# A nanobody against the helical face of a NifU N-terminal domain

A glutamate stands partway along the last helix of the target, flanked by glutamines, with a small alanine one turn further on. The protein is a NifU N-terminal domain-containing protein of the NIF iron-sulfur cluster assembly system, from a candidate bacterial phylum, and the binder was a nanobody. All structures and binding outcomes described here were computed, and none was measured in an assay.

Target sequence: MNNTLYQEELLEHFKYPRNKKAIANPSFESNLDNPSCGDKVQIQGIITNNVITDLGFSGSGCVISQAAASMLTNHCIGKTVDEVMNLTKDDIFALVGIKLGPTRTKCALLSLQVLQEGLAQQRIKKNT

Starting nanobody: EVQLVESGGGLVQAGGSLRLSCVASGITLSGGILAWYRQPPGNERDWVATIGPRGTAYADSVKGRFTVSRDNAKNTLYLQMNSLEPEDTATYYCWDLGNGIWGQGTLVTVSS

Here is the predicted structure of the unmutated complex.
């Protein structure tokens, strides 16, 4: 292979995803489709005292979107809601570790958007 | 150029009121989640308020004093701040989650 170590890690997360599972009685649930690449990602999680204690994802799509969801959920368990809401696209690019074109960039960012929307909606639910 | 521009900050006495505006240019504000954050001098950025299709939410420190709203015709997010306290002194930022962009900030200083 003429691939980098990051491309091997990305394929490994696709083949052996972390946190590809359902969450019983989740604190939040969120899903989005990416019309550009046809990917679908759902994320569920449990929040205790502003800390994300568990995450699970499901969905279908390309290698990039599924691997990014595996990497992101693995990265965010144990973090506070505020830490996760402060994540940026550059943080996702660092996790994925390879340069992506515009279409693949949208695939890589889908799970971040799904997670952050779910957390923001959970904030609204708690205040309503 | 795509940007969010906050305005309406300034110096105000404790107990006073200010209304902050966040105008999107080069892009339409997302129909989804928008938020206000603030960064007190020498501290990390703190969440203030969120508005989305299903409602609003506020940090405990501002509940009952601050109100977030939006005007889609003006492409603008607002933060009405009443009963201001010196602890509200910070640079206030707007955030558009759906578009993934932050504003540059507007300074609010509350004097006793």
């Amino acid at each position: 292979m003429n691939n980098t170590l990051y491309q091997e890690e990305l394929l490994e997360h696709f083949k052996y995803p972390r946190n590809k599972k359902a969450i019983a009685n989740p604190s939040f649930e969120s899903n989005l489709d990416n019309p550009s690449c046809g990917d679908k990602v759902q994320i569920q999680g449990i929040i205790t005292n502003n800390v994300i204690t568990d995450l699970g994802f499901s969905g279908s799509g390309c290698v990039i979107s599924q691997a990014a969801a595996s990497m992101l959920t693995n990265h965010c368990i144990g973090k506070t809601v505020d830490e996760v809401m402060n994540l940026t696209k550059d943080d996702i690019f660092a996790l994925v570790g390879i340069k992506l074109g515009p279409t693949r960039t949208k695939c890589a960012l889908l799970s971040l958007q799904v997670l952050q929307e779910g957390l923001a909606q959970q904030r609204i639910k708690k205040n309503t | 150029e795509v940007q969010l521009v906050e305005s309406g900050g300034g110096l105000v006495q404790a107990g006073g009121s200010l209304r902050l505006s966040c105008v999107a240019s080069g892009i339409t504000l997302s129909g989804g989640i928008l938020a206000w954050y603030r960064q007190p001098p020498g501290n990390e950025r703190d969440w203030v308020a969120t508005i989305g299709p299903r409602g609003t939410a506020y940090a405990d420190s501002v509940k009952g004093r601050f109100t977030v709203s939006r005007d889609n015709a003006k492409n603008t997010l607002y933060l009405q701040m009443n009963s201001l306290e010196p602890e509200d002194t910070a640079t206030y930022y707007c955030w558009d989650l759906g578009n993934g962009i932050w504003g540059q900030g507007t300074l609010v200083t509350v004097s006793s």

Numbering is sequential along each chain and follows no antibody scheme. In the starting model, the binder's W95 and L97 (CDR3) covered target M85, Q116 and E117, while its I33 (CDR1) met A120. From CDR2, T50 and A57 lay against the stretch from R123 to N127. In the framework, Y37 and W47 engaged target R123, and K63 hydrogen-bonded to N127.

Each round placed substitutions in the binder and compared the result with the reference, the best design up to that point.

## CDR2 and CDR3 along the helix

Round 1 combined G55A, W95L and L97F. G55 had grazed target I124, W95 had rested on M85 and Q116, and L97 on Q116 and E117. Owing to these substitutions, the predicted complex weakened greatly, and the binder could not be placed reliably. Leucine probably could not replace the broad tryptophan ring, although the other changes may have contributed.

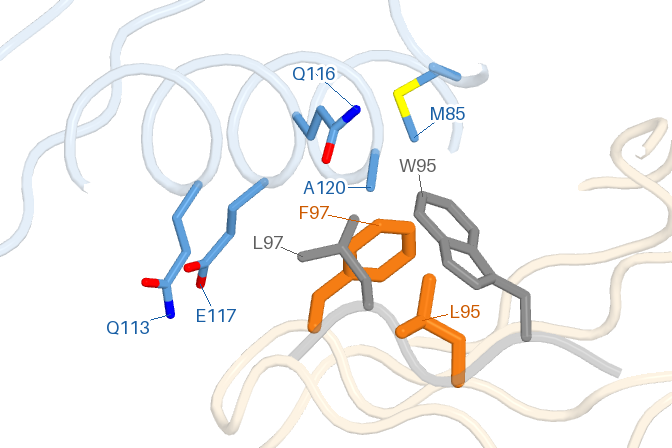
L97F and W95L near target M85, Q116 and E117, with old side chains gray, new ones orange and target residues blue. Dashes in these pictures mark polar contacts in a single prediction; the discussion ignores those that don't recur across predictions.

Round 2 made G55I, T56I and Y58A, at CDR2 positions that only brushed target I124 or N127. Together they sharply weakened predicted binding and left no dependable pose. Such light contacts do not explain the loss, so the loop's shape may have suffered.

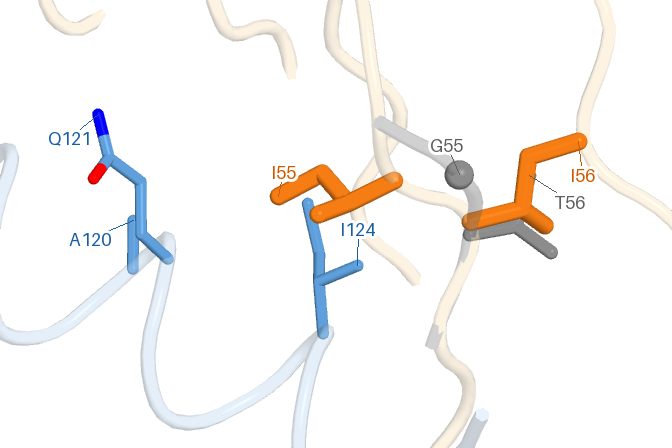
G55I and T56I, laid onto the earlier pose near target A120, Q121 and I124.

Round 3 introduced I51L, L97I and G98P. I51 had skimmed target I124, L97 had covered Q116 and E117, and G98 had just reached Q113. The verdict was likely much better binding, and this variant became the reference. L51 and I97 kept their predecessors' contacts, P98 settled against target L32 and E117, and the binder's I33 also gained E117. Proline may have stiffened CDR3 while adding nonpolar surface, but its share was not isolated.

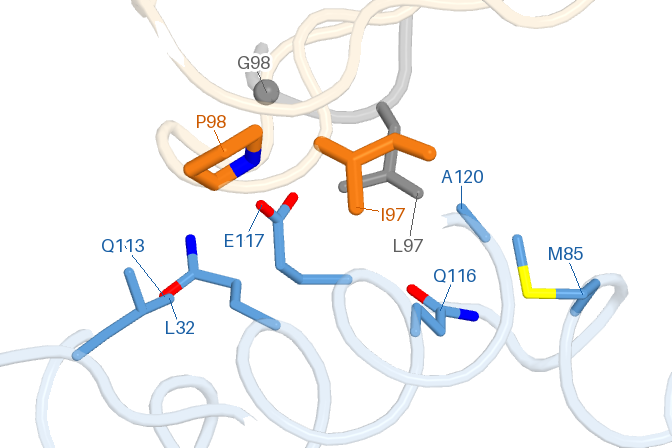
L97I and G98P beside target L32, Q116 and E117.

Round 4 brought G55W, W95N and I97T, replacing the glycine near target I124 and the side chains covering M85, Q116 and E117. With these built in, the target was expected to find the nanobody a far looser partner. No trustworthy pose emerged, perhaps because smaller, polar residues left the methionine and its neighbours uncovered.

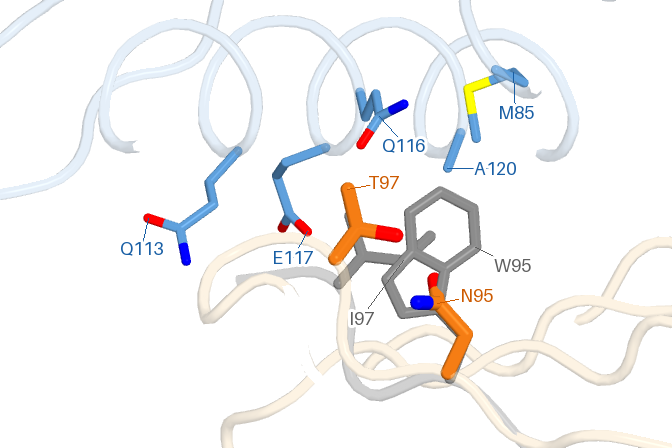
I97T and W95N, laid onto the earlier pose near target M85, Q116 and E117.

Round 5 paired R54L, at the fringe of target I124 and T128, with P98L, which removed the ring lying on L32 and E117. The modelled complex became much weaker and its arrangement uncertain. Leucine is nonpolar but cannot restrain the backbone as proline does, which may have mattered.

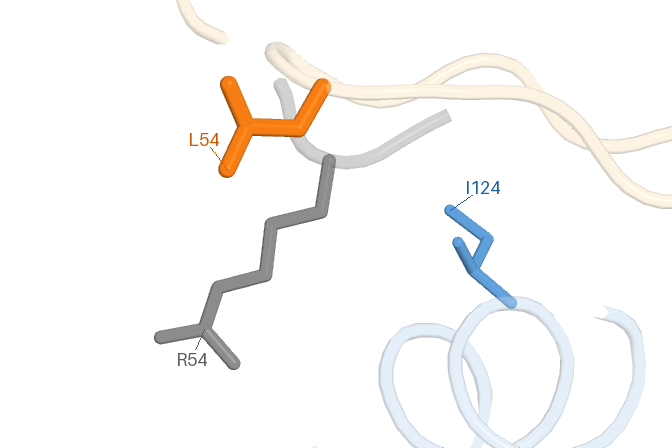
R54L, laid onto the earlier pose beside target I124.

Round 6 altered CDR3 with I97L, P98T and N99F. The first two positions had flanked target E117, and N99 had lightly met Q113. Predicted binding fell steeply, with no settled pose. Since the starting design had accommodated L97, the lost proline or the bulky phenylalanine seemed the likelier cause.

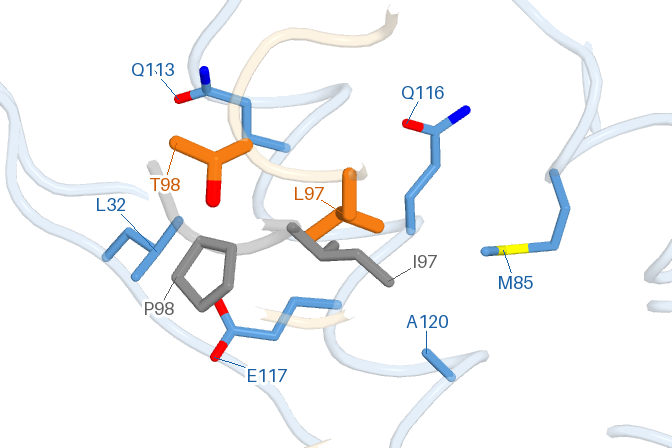
I97L and P98T near target L32, Q116 and E117.

## CDR1 and its neighbours around E117 and A120

Round 7 combined I33L, G52P and G100R. I33 had lain against target E117, A120 and Q121, with a backbone hydrogen bond to E117. G52 had grazed I124, and G100 had grazed K89 and Q113. In short, binding was likely far worse, and the binder's position was unresolved. Proline might have distorted CDR2, or arginine might have been repelled by K89.

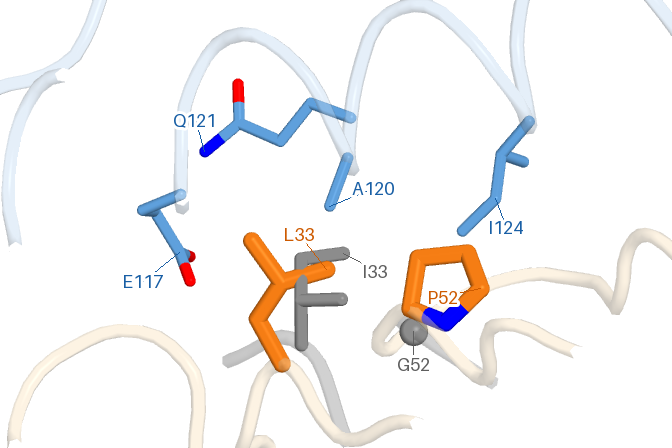
I33L and G52P, laid onto the earlier pose near target E117, A120 and I124.

Round 8 made I33M, P98Q and G100E, changing two residues that touched target E117 and the glycine near K89. The target was predicted to hold this variant much more loosely, in no well-defined orientation. Flexible side chains may have been poor replacements for compact isoleucine and proline.

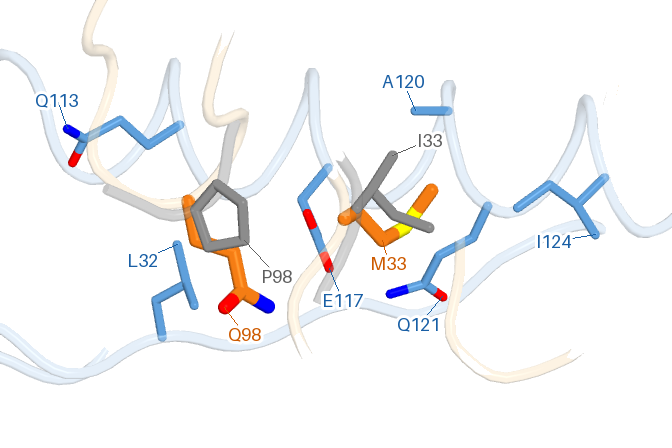
I33M and P98Q, laid onto the earlier pose near target L32, E117 and A120.

Round 9 introduced G31D, T50N and T56Y. G31 had no steady contact, T50 had rested on target I124, and T56 had only skimmed it. Owing to this set, the computed complex strengthened, giving a new reference. N50 kept I124 and added a hydrogen bond to the backbone of A120, plausibly through the longer reach of its amide. Y56 brushed I124, N127 and T128, and D31 stayed clear of the target.

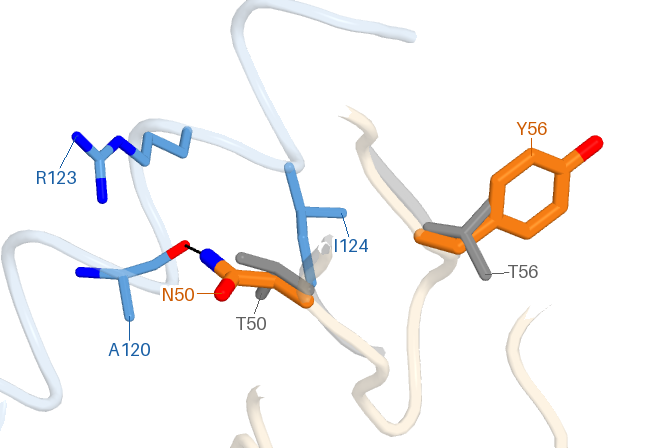
T50N and T56Y beside target A120, R123 and I124.

Round 10 coupled D31G, at that noncontacting position, with I33T, where isoleucine had met target E117, A120 and Q121. The pair improved predicted binding and was carried forward. T33 gave up Q121 but kept A120 and the backbone bond, and it formed a second hydrogen bond to E117. A hydroxyl on a small branched side chain suits a carboxylate beside an alanine, although removing the aspartate may also have helped.

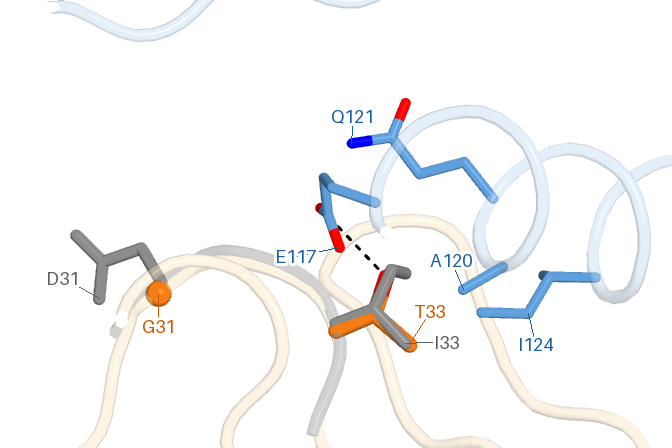
I33T and D31G near target E117, A120 and Q121.

Round 11 made T33I and I97P, replacing that hydroxyl and the side chain over target Q116 and E117. The outcome was likely much worse binding, without a credible pose. Earlier references had tolerated I33, so the collapse pointed more toward consecutive prolines in CDR3.

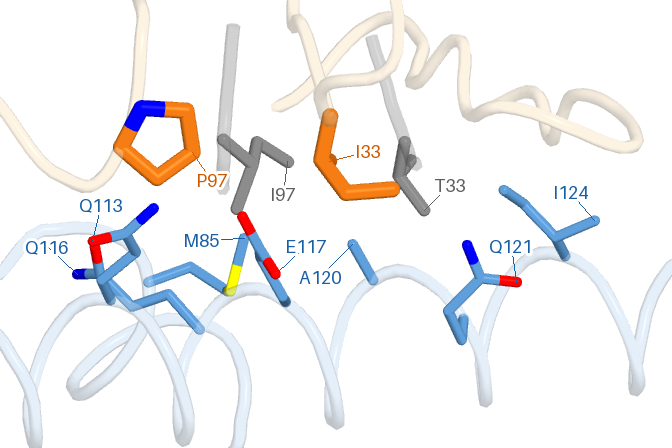
T33I and I97P near target Q116, E117 and A120.

Round 12 restored starting residues through T33I, Y56T and P98G. T33 had bonded to target E117, and Y56 had skimmed I124 and T128. P98 had met L32 and E117 while bonding through its backbone to Q113. The modelled result was a far looser partner. G98 kept the Q113 bond but lost both other contacts, and I33 touched E117 without hydrogen bonds. These losses probably outweighed a regained bond from binder K63 to target N127.

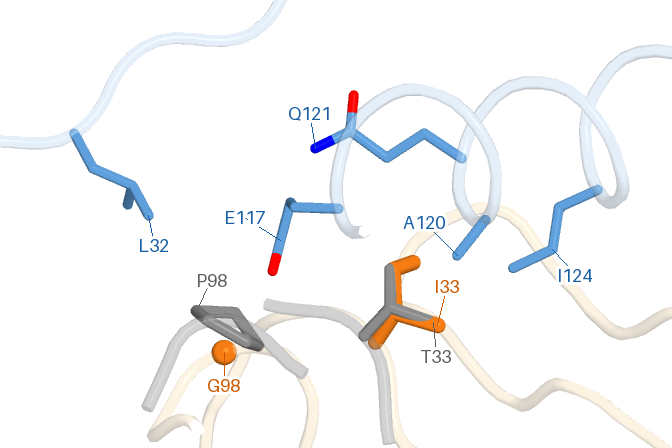
T33I and P98G near target L32, E117 and A120.

## The K89 edge and the flanking loops

Round 13 combined Y56R, N99M and G100I, all at the rim: Y56 by target I124 and T128, N99 by Q113, and G100 by K89 and Q113. The predicted complex weakened markedly. Yet I100 gained a backbone bond to K89 and lay against K89, L112 and Q113, while R56 and M99 remained peripheral. The contacts did not account for the result.

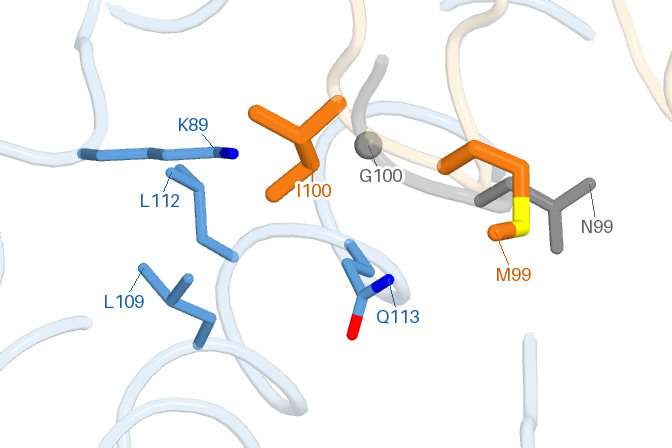
G100I and N99M beside target K89, L112 and Q113.

Round 14 made G55I, I97Q and G100W, replacing the glycines near target I124 and K89 and the isoleucine over Q116 and E117. These severely weakened computed binding, and no reliable placement remained. Large side chains at both glycines may have disrupted the loops.

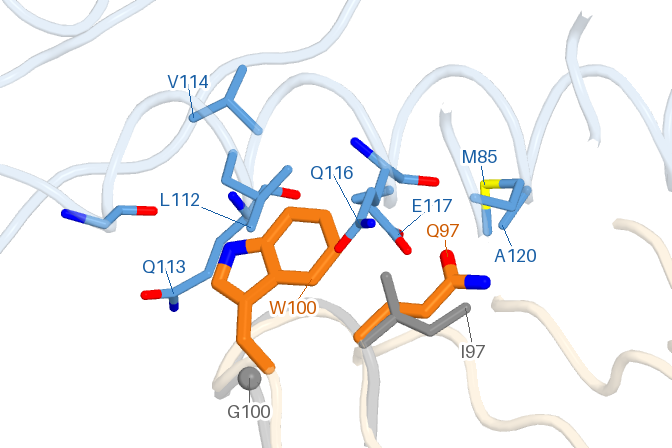
I97Q and G100W, laid onto the earlier pose near target L112, Q116 and E117.

Round 15 paired T33R, at the residue bonded to target E117, with G100S, near K89 and Q113. Binding was likely far poorer, and the pose was indeterminate. Arginine complements glutamate in charge, but it may have been too long for the space beside A120.

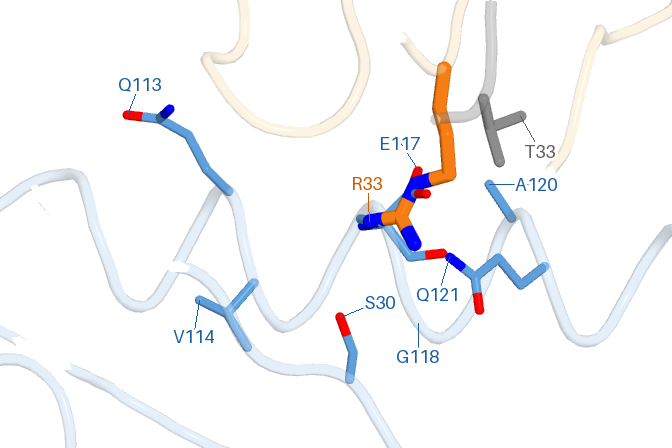
T33R, laid onto the earlier pose near target E117, A120 and Q121.

Round 16 introduced N50A, Y56R and I97S. N50 had bonded to the backbone of target A120, Y56 had bordered I124, and I97 had covered Q116 and E117. The target was expected to find this a much looser partner. S97 gained a hydrogen bond to E117, and binder N99 a backbone bond to Q113, but S97 lost Q116 and A50 lost the A120 bond. The new bonds apparently did not compensate.

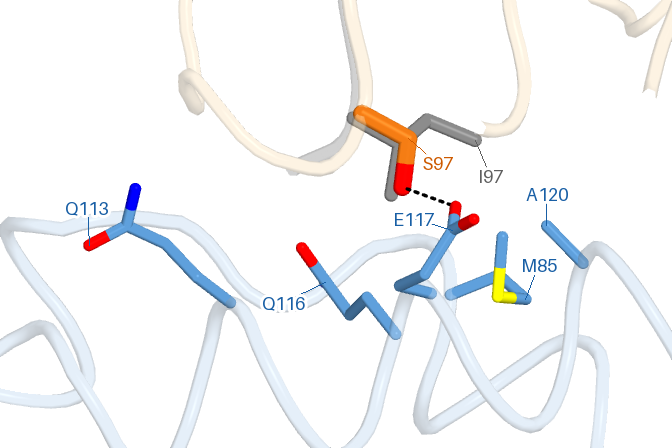
I97S beside target Q116 and E117.

Round 17 combined G55S and Y56F, both at the edge of target I124, with P98G, where proline had contacted L32, Q113 and E117. The modelled complex weakened greatly and had no clear pose. A more flexible CDR3 was one plausible cause, consistent with round 12.

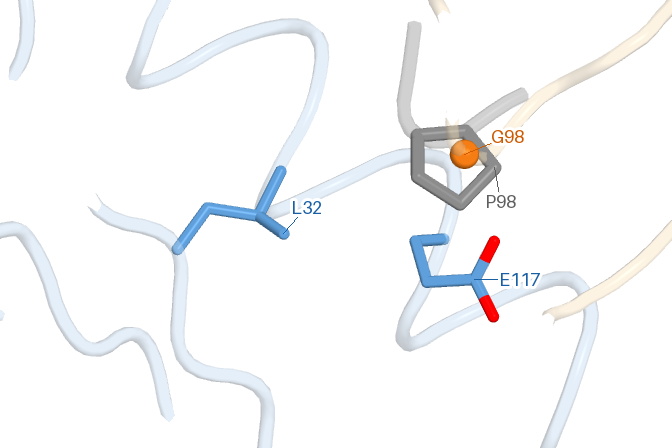
P98G near target L32 and E117.

Round 18 made N50A, G55S and Y58A. N50 had engaged target A120 and I124, while G55 and Y58 had grazed I124 and N127, respectively. Predicted binding dropped substantially. A50 lost the hydrogen bond, and S55 and A58 remained marginal. Binder Y37 moved from target R123 to M85, W47 gained a backbone bond to N86, and W95 lost M85. The nanobody seemed to have shifted once its CDR2 hold loosened.

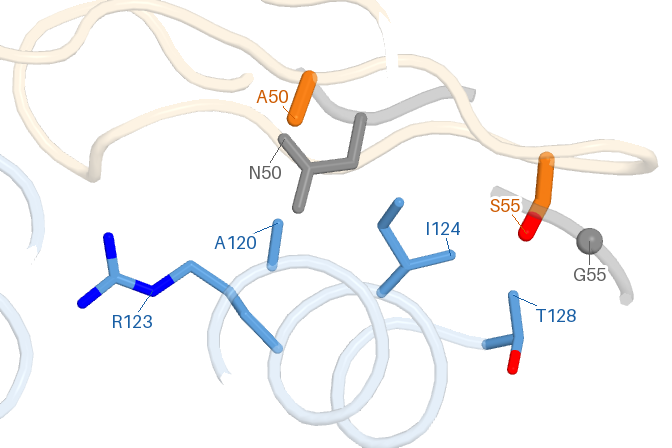
N50A and G55S near target A120, I124 and T128.

## What the predictions favor

The best design came from round 10 and carried I33T, T50N, I51L, T56Y, L97I and G98P. It was predicted to bind far better than the start, through a confidently modelled interface.

Final nanobody: EVQLVESGGGLVQAGGSLRLSCVASGITLSGGTLAWYRQPPGNERDWVANLGPRGYAYADSVKGRFTVSRDNAKNTLYLQMNSLEPEDTATYYCWDIPNGIWGQGTLVTVSS

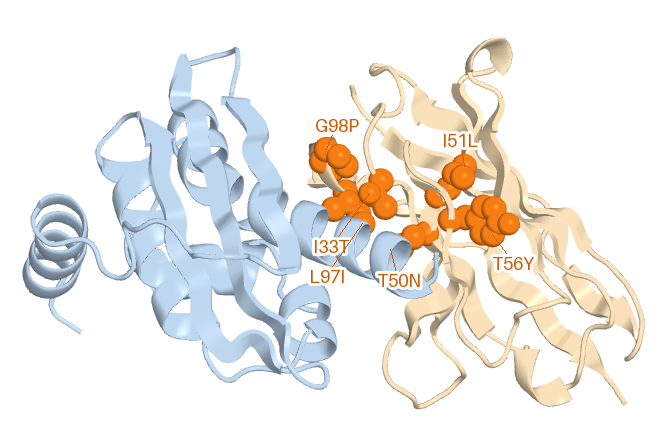
The final complex, with the target pale blue, the binder pale orange and side chains that differ from the start as orange spheres.

Because substitutions always came in groups, individual preferences remain inferences. Around target E117, the predictions favored a small hydroxyl side chain at binder position 33, branched isoleucine at 97 and rigid proline at 98, which also reached L32. Further along the helix, they favored asparagine at 50, bonding to the A120 backbone beside I124. The remaining interface rested on the binder's aromatic W95 over M85 and Q116, Y37 and W47 at R123, and small A57 against I124 and N127.

The predictions argued against long side chains at 33, smaller residues at 95, polar residues at 97 and removal of P98. Every variant that replaced the binder's G55 or G100 also fared far worse, even when it gained contacts, so both are best left as glycine.